# A minibinder against a DUF305 domain-containing protein

Our target is a DUF305 domain-containing protein from Pseudomonadota: MRIAIPLALSLFALASPAGAEGLHDHSAMAHASPAQASNPKATAFADQTSKAMERMHAGMMRAPTNGDPRHNFLSQMIPHHQGAVDMAKAALLATDDPEIRNLAQSIIVEQQYEIDLMTRLLAAKPQAAKAEIPQPKDSK

We start from this 69-residue minibinder: QTFAEILKEFPMSEEEAKAMFRRLIERARRRRAAGDEEALEHTKEQLRELSRAHPEVAKEFAEELKELL

Predicted structure:
Amino acid sequence: MRIAIPLALSLFALASPAGAEGLHDHSAMAHASPAQASNPKATAFADQTSKAMERMHAGMMRAPTNGDPRHNFLSQMIPHHQGAVDMAKAALLATDDPEIRNLAQSIIVEQQYEIDLMTRLLAAKPQAAKAEIPQPKDSK
Amino acid sequence: QTFAEILKEFPMSEEEAKAMFRRLIERARRRRAAGDEEALEHTKEQLRELSRAHPEVAKEFAEELKELL
Repeated sequence: MRIAIPLALSLFALASPAGAEGLHDHSAMAHASPAQASNPKATAFADQTSKAMERMHAGMMRAPTNGDPRHNFLSQMIPHHQGAVDMAKAALLATDDPEIRNLAQSIIVEQQYEIDLMTRLLAAKPQAAKAEIPQPKDSK
Repeated sequence: QTFAEILKEFPMSEEEAKAMFRRLIERARRRRAAGDEEALEHTKEQLRELSRAHPEVAKEFAEELKELL
């Protein structure tokens, strides 16, 4: 029995042509590595990290911004850090490697503190602006 | 999510806890040297929670913990 297996590893993306009759056998496992397909922890890790990245991107894209870099840094870095924490938690569920687990635990501990700090700083009123910062102008 | 909740959800082995004690102690010393009292106090709370979760490992760091806490 023949099995066409799409090719891919996270890096590539070689899409097999779908469904055209005739000339192509697009049945390949190209999009999942054999180790990932045979390892439920690897599959769960890929799913968990994909979801963490999606939440991070949505949070960073929806982060409010204005003309104050202090505000913009805080509002964007919070969801970025949450993504890192979520991915580190996924690693803890996926591997027993003590070096990786130690690194993931450290990421969670430090970045959770930084999320809490940035959240407090974002809620605090910014220092009063003394004057508008002159901005370059291209028009008139 | 609190550090205590993280430690319960993702338990550390004794070797992992030793590595985390060393990391947090170094971090606390850097924050004290920098005069960052808010960050230092947070790190001290993490050390207290880690000690509660791993009291046998905490004994190996008793002198450092007395200095910092």

The site is a helical stretch of the target, running roughly from Lys89 to Arg120. The binder's first helix and the following loop lie toward the Lys89 end, helix 2 follows the target from Arg101 to Tyr113, and helix 3 reaches Tyr113 and Arg120. Every residue we name above position 69 belongs to the target, and the rest to the binder.

All the structures and binding effects here are computed, not measured. Each mutant is built on and compared with the working design, the best one so far.

## The N-terminus and the loop

Carrying Phe10Tyr, the binder is probably no different in affinity from the starting design. Either ring rests against the target's Lys89, Leu92 and Leu93, so the added hydroxyl seems to be tolerated without contributing. We keep phenylalanine.

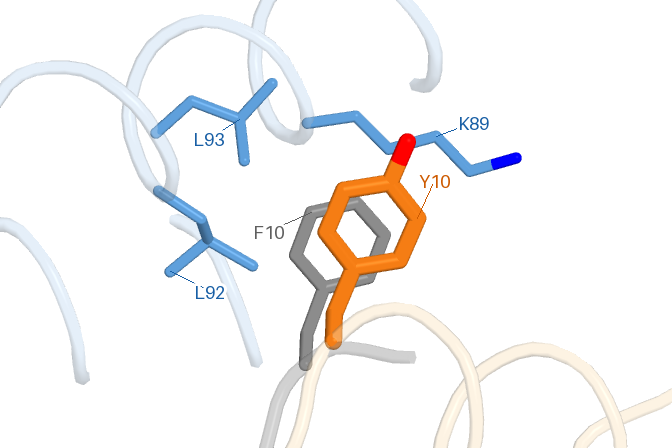
Phe10Tyr, with the old side chain in gray, the new one in orange, and target Lys89, Leu92 and Leu93 in blue. Each close-up shows one of several predicted models, with close polar atoms joined by dashes; the discussion ignores those that don't recur across predictions.

For Gln1Trp, the predicted outcome is a loss of affinity. The terminal glutamine hydrogen-bonds to target Lys89, and tryptophan has no side-chain oxygen to accept that bond. That may be the cost, although the mutant cannot be placed reliably on the target.

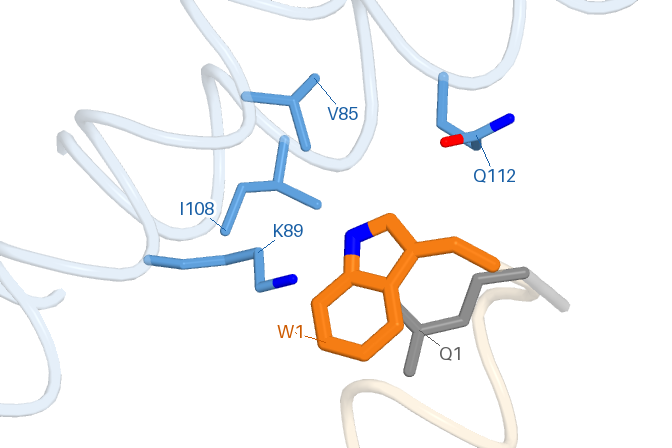
Gln1Trp with target Val85, Lys89, Ile108 and Gln112.

The Phe10Gly mutant is expected to lose affinity, and its binding geometry is uncertain. Glycine removes the ring that covers the target's Leu92 and Leu93, and it probably loosens the loop as well.

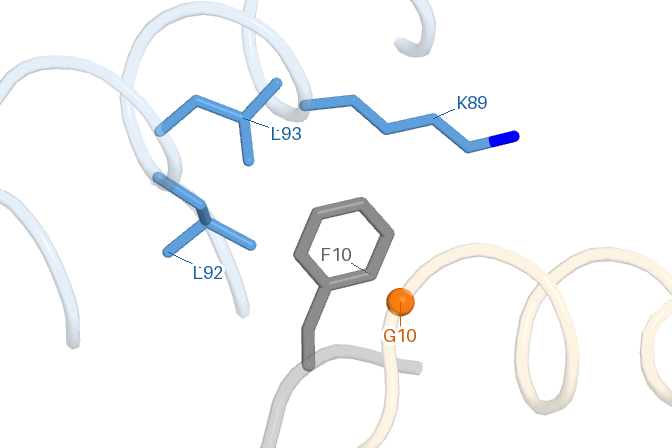
Phe10Gly with target Lys89, Leu92 and Leu93.

In our calculations, Met12Thr weakens binding. This loop methionine lies against target Gln105, which a short, branched threonine may not reach. We have no dependable structure of the mutant complex to check that.

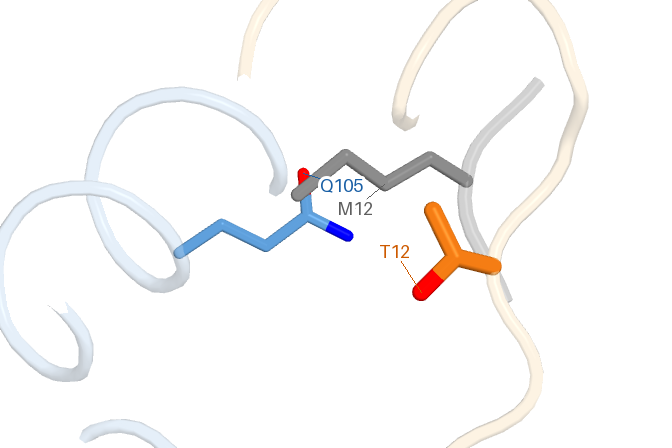
Met12Thr beside target Gln105.

## The helices and the neighboring loop

Following Glu38Ile, predicted binding is about the same. Helix 3 gives up its salt bridge to target Arg120, and isoleucine only grazes Tyr113. Elsewhere, binder Arg27 gains a hydrogen bond to Ser106 and Gln46 meets Val109, while Met20 loses its packing with Val109 and Arg31 with Tyr113. These shifts may cancel out, and Glu38 stays.

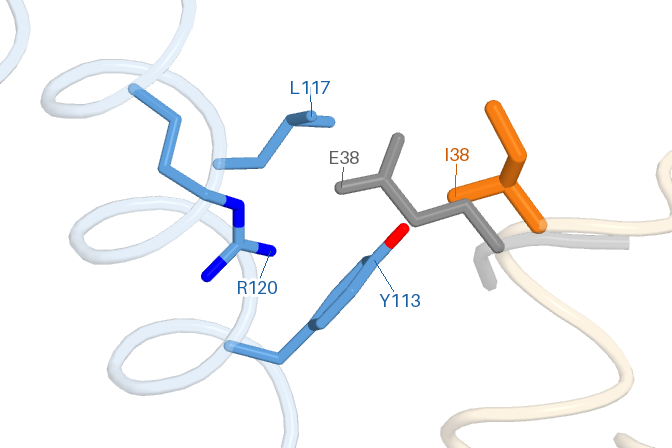
Glu38Ile with target Tyr113, Leu117 and Arg120.

Pro11Tyr seems, by prediction, to hurt binding. Proline only brushes target Arg101, and the mutant has no clear placement, so contacts explain little. Perhaps proline's rigidity holds its loop neighbors in position.

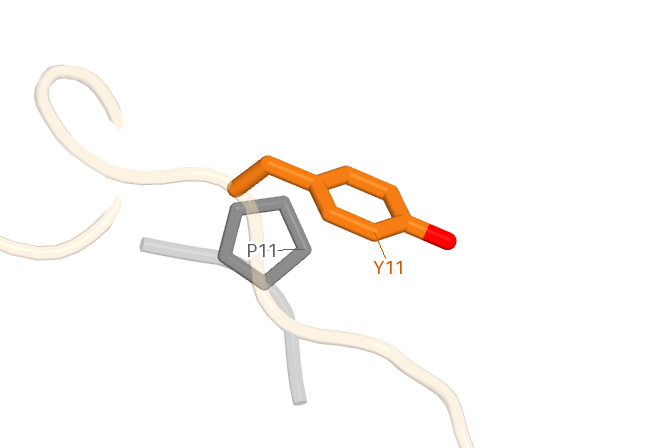
Pro11Tyr, with no target residue close enough to draw.

With Met12Arg + Glu16Gln, we expect a weaker binder. Met12 and Glu16 both lean on target Gln105, and Glu16, in helix 2, also hydrogen-bonds to it and forms a salt bridge with Arg101. The new contacts are uncertain. Removing a negative charge and adding a positive one near Arg101 looks unfavorable, but we cannot divide the blame.

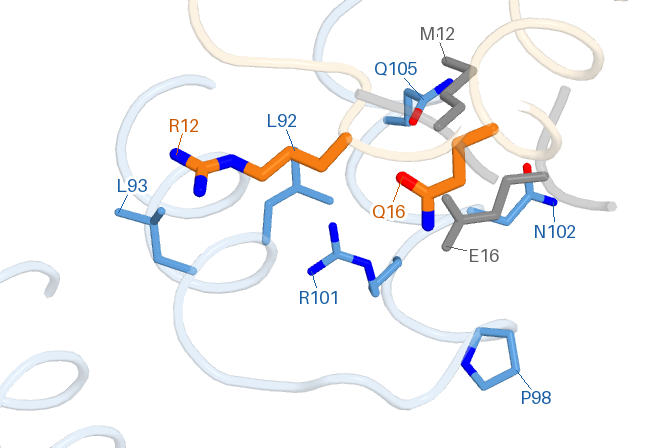
Met12Arg + Glu16Gln with target residues including Arg101, Asn102 and Gln105.

For Arg31Glu, the prediction is essentially unchanged affinity. Arginine in helix 2 rests on target Tyr113, whereas glutamate hardly reaches it. That packing apparently matters little in this design, and we retain Arg31.

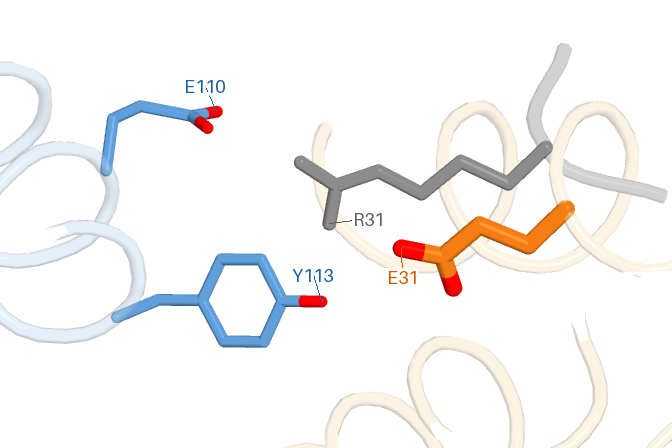
Arg31Glu with target Glu110 and Tyr113.

The Phe10Trp + Met12His mutant loses predicted affinity. Both substitutions alter the loop's packing, against the target's Lys89, Leu92 and Leu93 in one case and Gln105 in the other. Without a trustworthy bound structure, this mutant alone cannot tell us which matters.

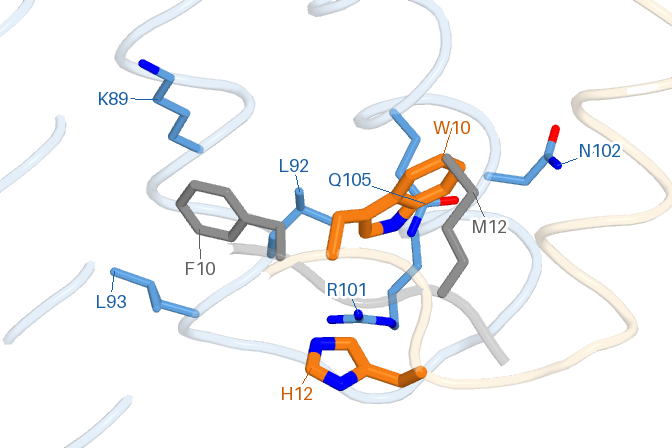
Phe10Trp + Met12His laid onto the earlier design's pose, with target residues including Leu92, Leu93 and Gln105.

Our calculations have Glu16His weakening binding sharply, and they leave its placement unresolved. Histidine is mostly neutral and bulkier than glutamate, so it probably loses the salt bridge to target Arg101 and fits poorly beside Gln105. As a lone substitution, it points to position 16 as an anchor.

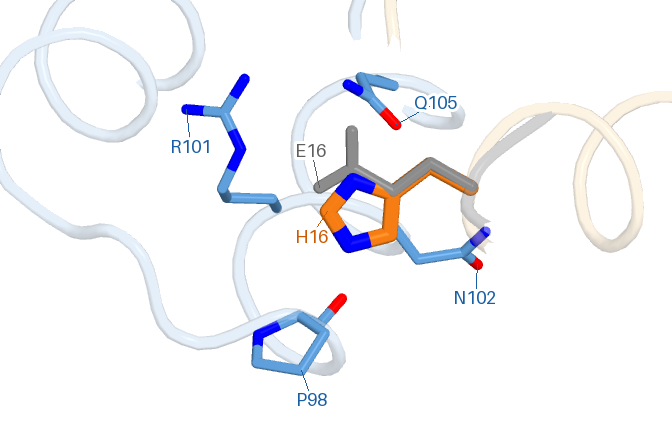
Glu16His laid onto the earlier design's pose, with target Pro98, Arg101, Asn102 and Gln105.

## The periphery and the N-terminal side

After Glu64Asp, modelled binding is practically unaltered. Neither residue makes lasting contact with the target from this spot in helix 4, and the charge is conserved. The working design stays as it is.

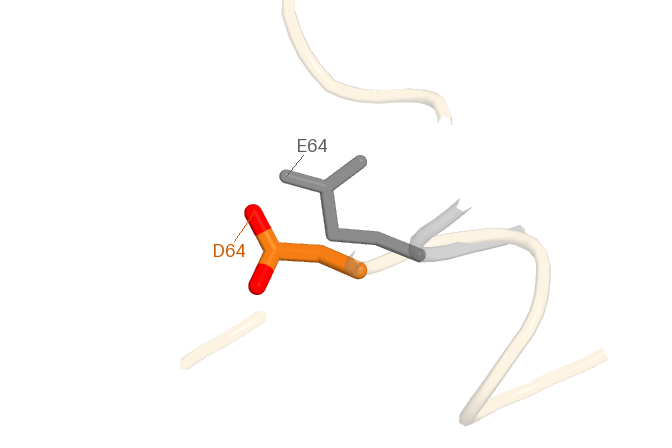
Glu64Asp, with no target residue near enough to show.

Phe3Ile + Ala19Gln looks neutral for predicted binding. In helix 1, isoleucine takes over the ring's contact with target Val109, suggesting that an aliphatic side chain can serve. In helix 2, glutamine settles against Asn102, which alanine only skims. We see no net benefit and carry neither forward.

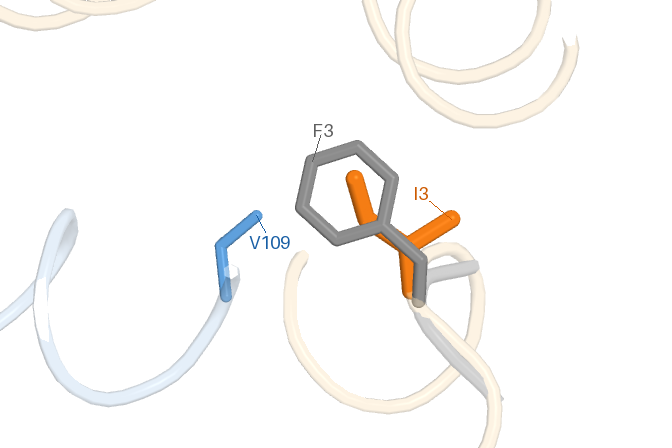
Phe3Ile beside target Val109, with the old binder laid onto the new pose.

Carrying Gln1Tyr + Ala39Lys, the binder is predicted to be weaker. Tyrosine replaces the amide that bonds to target Lys89, and lysine puts a long, charged chain where the small alanine of helix 3 meets Tyr113. Either could be responsible, and where the new side chains sit is unclear.

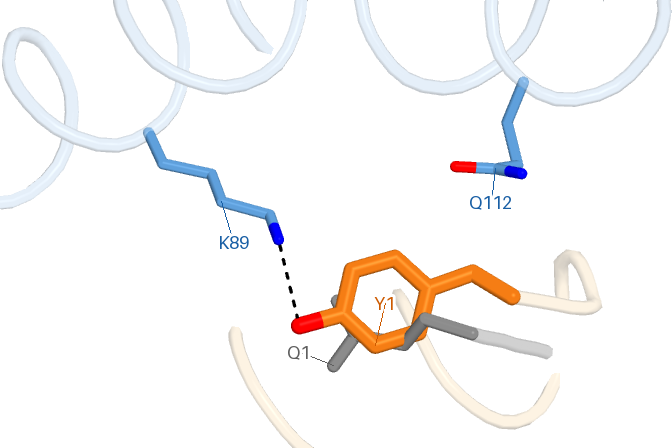
Gln1Tyr with target Lys89 and Gln112.

For Phe10Trp alone, we compute little change in affinity, so Phe10 remains. Tryptophan covers target Lys89, Leu92 and Leu93, as the other aromatic rings do. The earlier loss with Phe10Trp + Met12His therefore probably comes from the histidine, by itself or in combination.

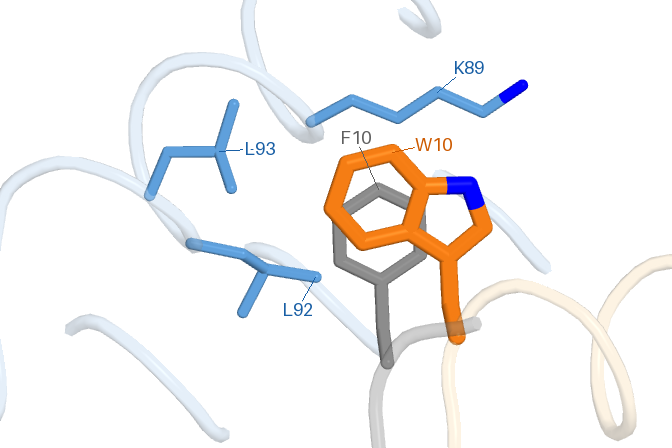
Phe10Trp with target Lys89, Leu92 and Leu93.

## The face formed by helices 2 and 3

The Arg23Lys + Gln46Thr mutant gains a great deal of predicted affinity and becomes the working design. Lys23 in helix 2 still lies against target Ser106 but lacks arginine's hydrogen bond. Thr46 in helix 3 sits against Val109, which glutamine scarcely reaches, and its methyl group plausibly suits that nonpolar surface.

The changes spread along the interface. Backbone hydrogen bonds now link binder Phe10 with Gln105 and Glu16 with Asn102, and Glu16 also meets Pro98. Meanwhile, Glu16 loses its hydrogen bond to Gln105, Met20 leaves Val109, and Arg31 leaves Tyr113. The smaller side chains may let the whole binder reseat, but we cannot credit either alone.

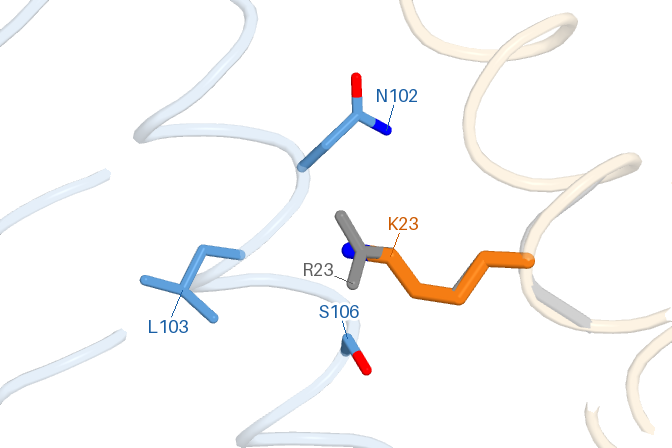
Arg23Lys with target Asn102, Leu103 and Ser106, the old binder laid onto the new pose.

In our calculations, Arg27Lys greatly weakens binding. Arg27, in helix 2, pairs with target Glu110 while hydrogen-bonding to Ser106. Lysine keeps the salt bridge and packing but drops the hydrogen bond. Also gone are the backbone bond between Phe10 and Gln105, and the packing of Lys23 against Ser106 and Thr46 against Val109. Charge alone seems insufficient: arginine's broad guanidinium group may align the binder by holding both partners at once.

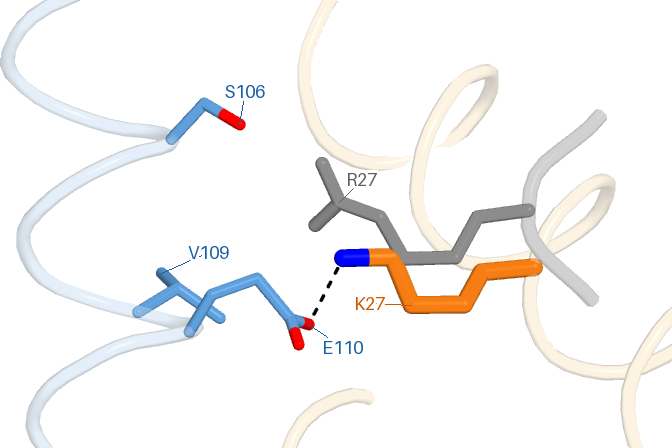
Arg27Lys with target Ser106, Val109 and Glu110.

Following Glu16Val + Arg31His, predicted binding is much reduced, and no convincing bound arrangement emerges. In the working design, Glu16 forms a salt bridge with target Arg101, and Arg31 now forms one with Glu110. Neither replacement is likely to preserve its pairing. This agrees with Glu16His, though position 31 may share the blame.

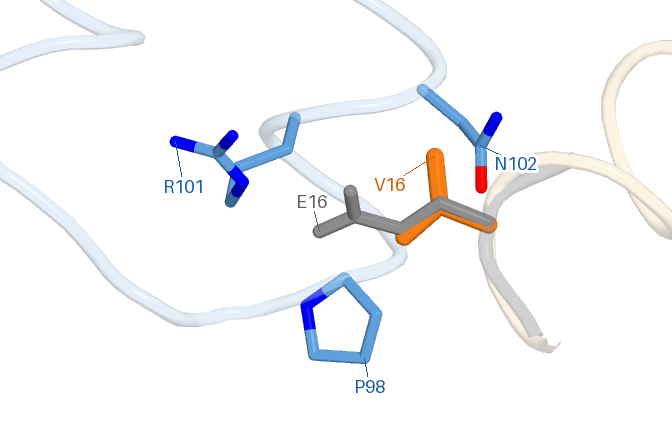
Glu16Val laid onto the earlier design's pose, with target Pro98, Arg101 and Asn102.

Met20Phe appears to help predicted binding, and we add it to the working design. From the middle of helix 2, methionine contacts target Asn102, Gln105 and Ser106. Phenylalanine keeps Gln105 and Ser106 and exchanges Asn102 for Val109. A rigid, nonpolar ring probably benefits from covering that valine, which binder Phe3 and Thr46 also touch.

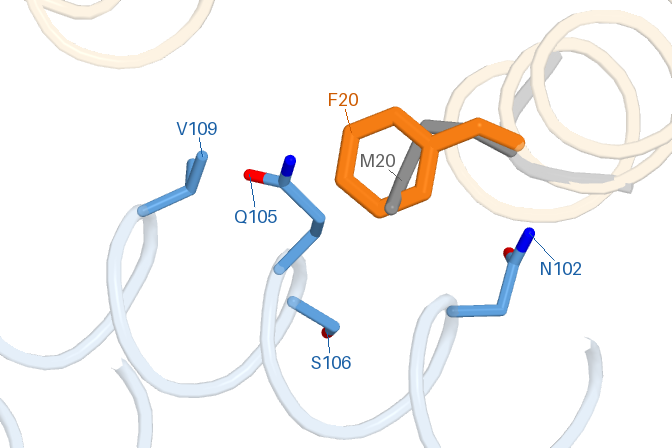
Met20Phe with target Asn102, Gln105, Ser106 and Val109.

With Lys23Ser + Glu38Tyr, the binder is expected to be weaker than the working design. Lys23 by now only brushes target Asn102, Leu103 and Ser106, and serine makes no stable contact. Tyr38 keeps the packing against Tyr113 and adds Leu117, but forfeits the salt bridge to Arg120. That loss may matter, yet Glu38Ile tolerates it in the starting design, so the cause remains open. We take neither substitution.

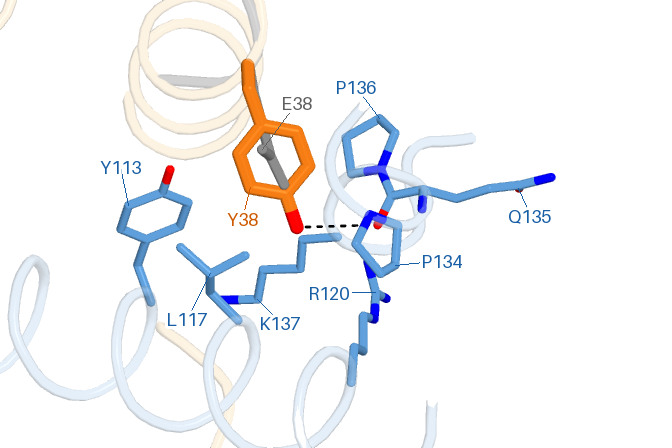
Glu38Tyr with target residues including Tyr113, Leu117 and Arg120, the old binder laid onto the new pose.

## The whole interface

The best design carries Met20Phe + Arg23Lys + Gln46Thr. Its interface is modelled with confidence, and it is predicted to bind far better than the starting design.

Here is its sequence: QTFAEILKEFPMSEEEAKAFFRKLIERARRRRAAGDEEALEHTKETLRELSRAHPEVAKEFAEELKELL

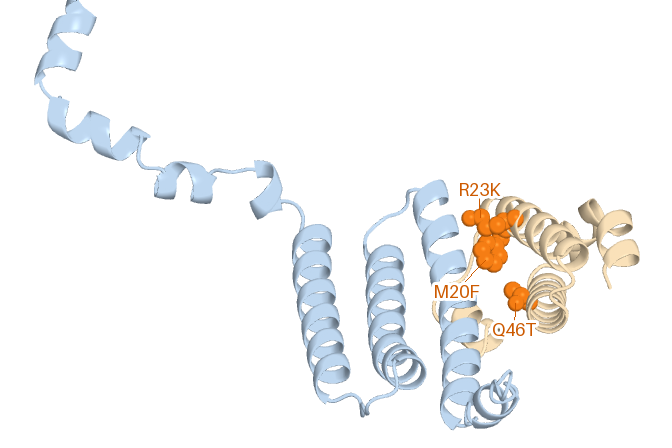
The final complex, with the target in pale blue, the binder in pale orange, and side chains that differ from the start as orange spheres.

So what does this target want? Along binder helix 2, the predictions favor glutamate at 16 facing target Arg101, and arginine at 27 spanning Ser106 and Glu110. Between these polar anchors they favor phenylalanine at 20, reaching Val109. Lysine at 23 and threonine at 46 are favored as a pair, with the threonine also against Val109.

Toward the N-terminus, they favor an aromatic ring at 10 over the target's Leu92 and Leu93, proline at 11, methionine at 12 against Gln105, and glutamine at 1 for Lys89. Positions 3, 19, 31, 38 and 64 accept the particular changes that were neutral in the starting design, although that tolerance may not survive a shift in how the binder sits.

The predictions argue against stripping the loop of its ring, replacing Pro11 or Met12, or putting an aromatic residue at position 1. Above all, they argue against removing the negative charge at 16 or treating lysine as a stand-in for arginine at 27.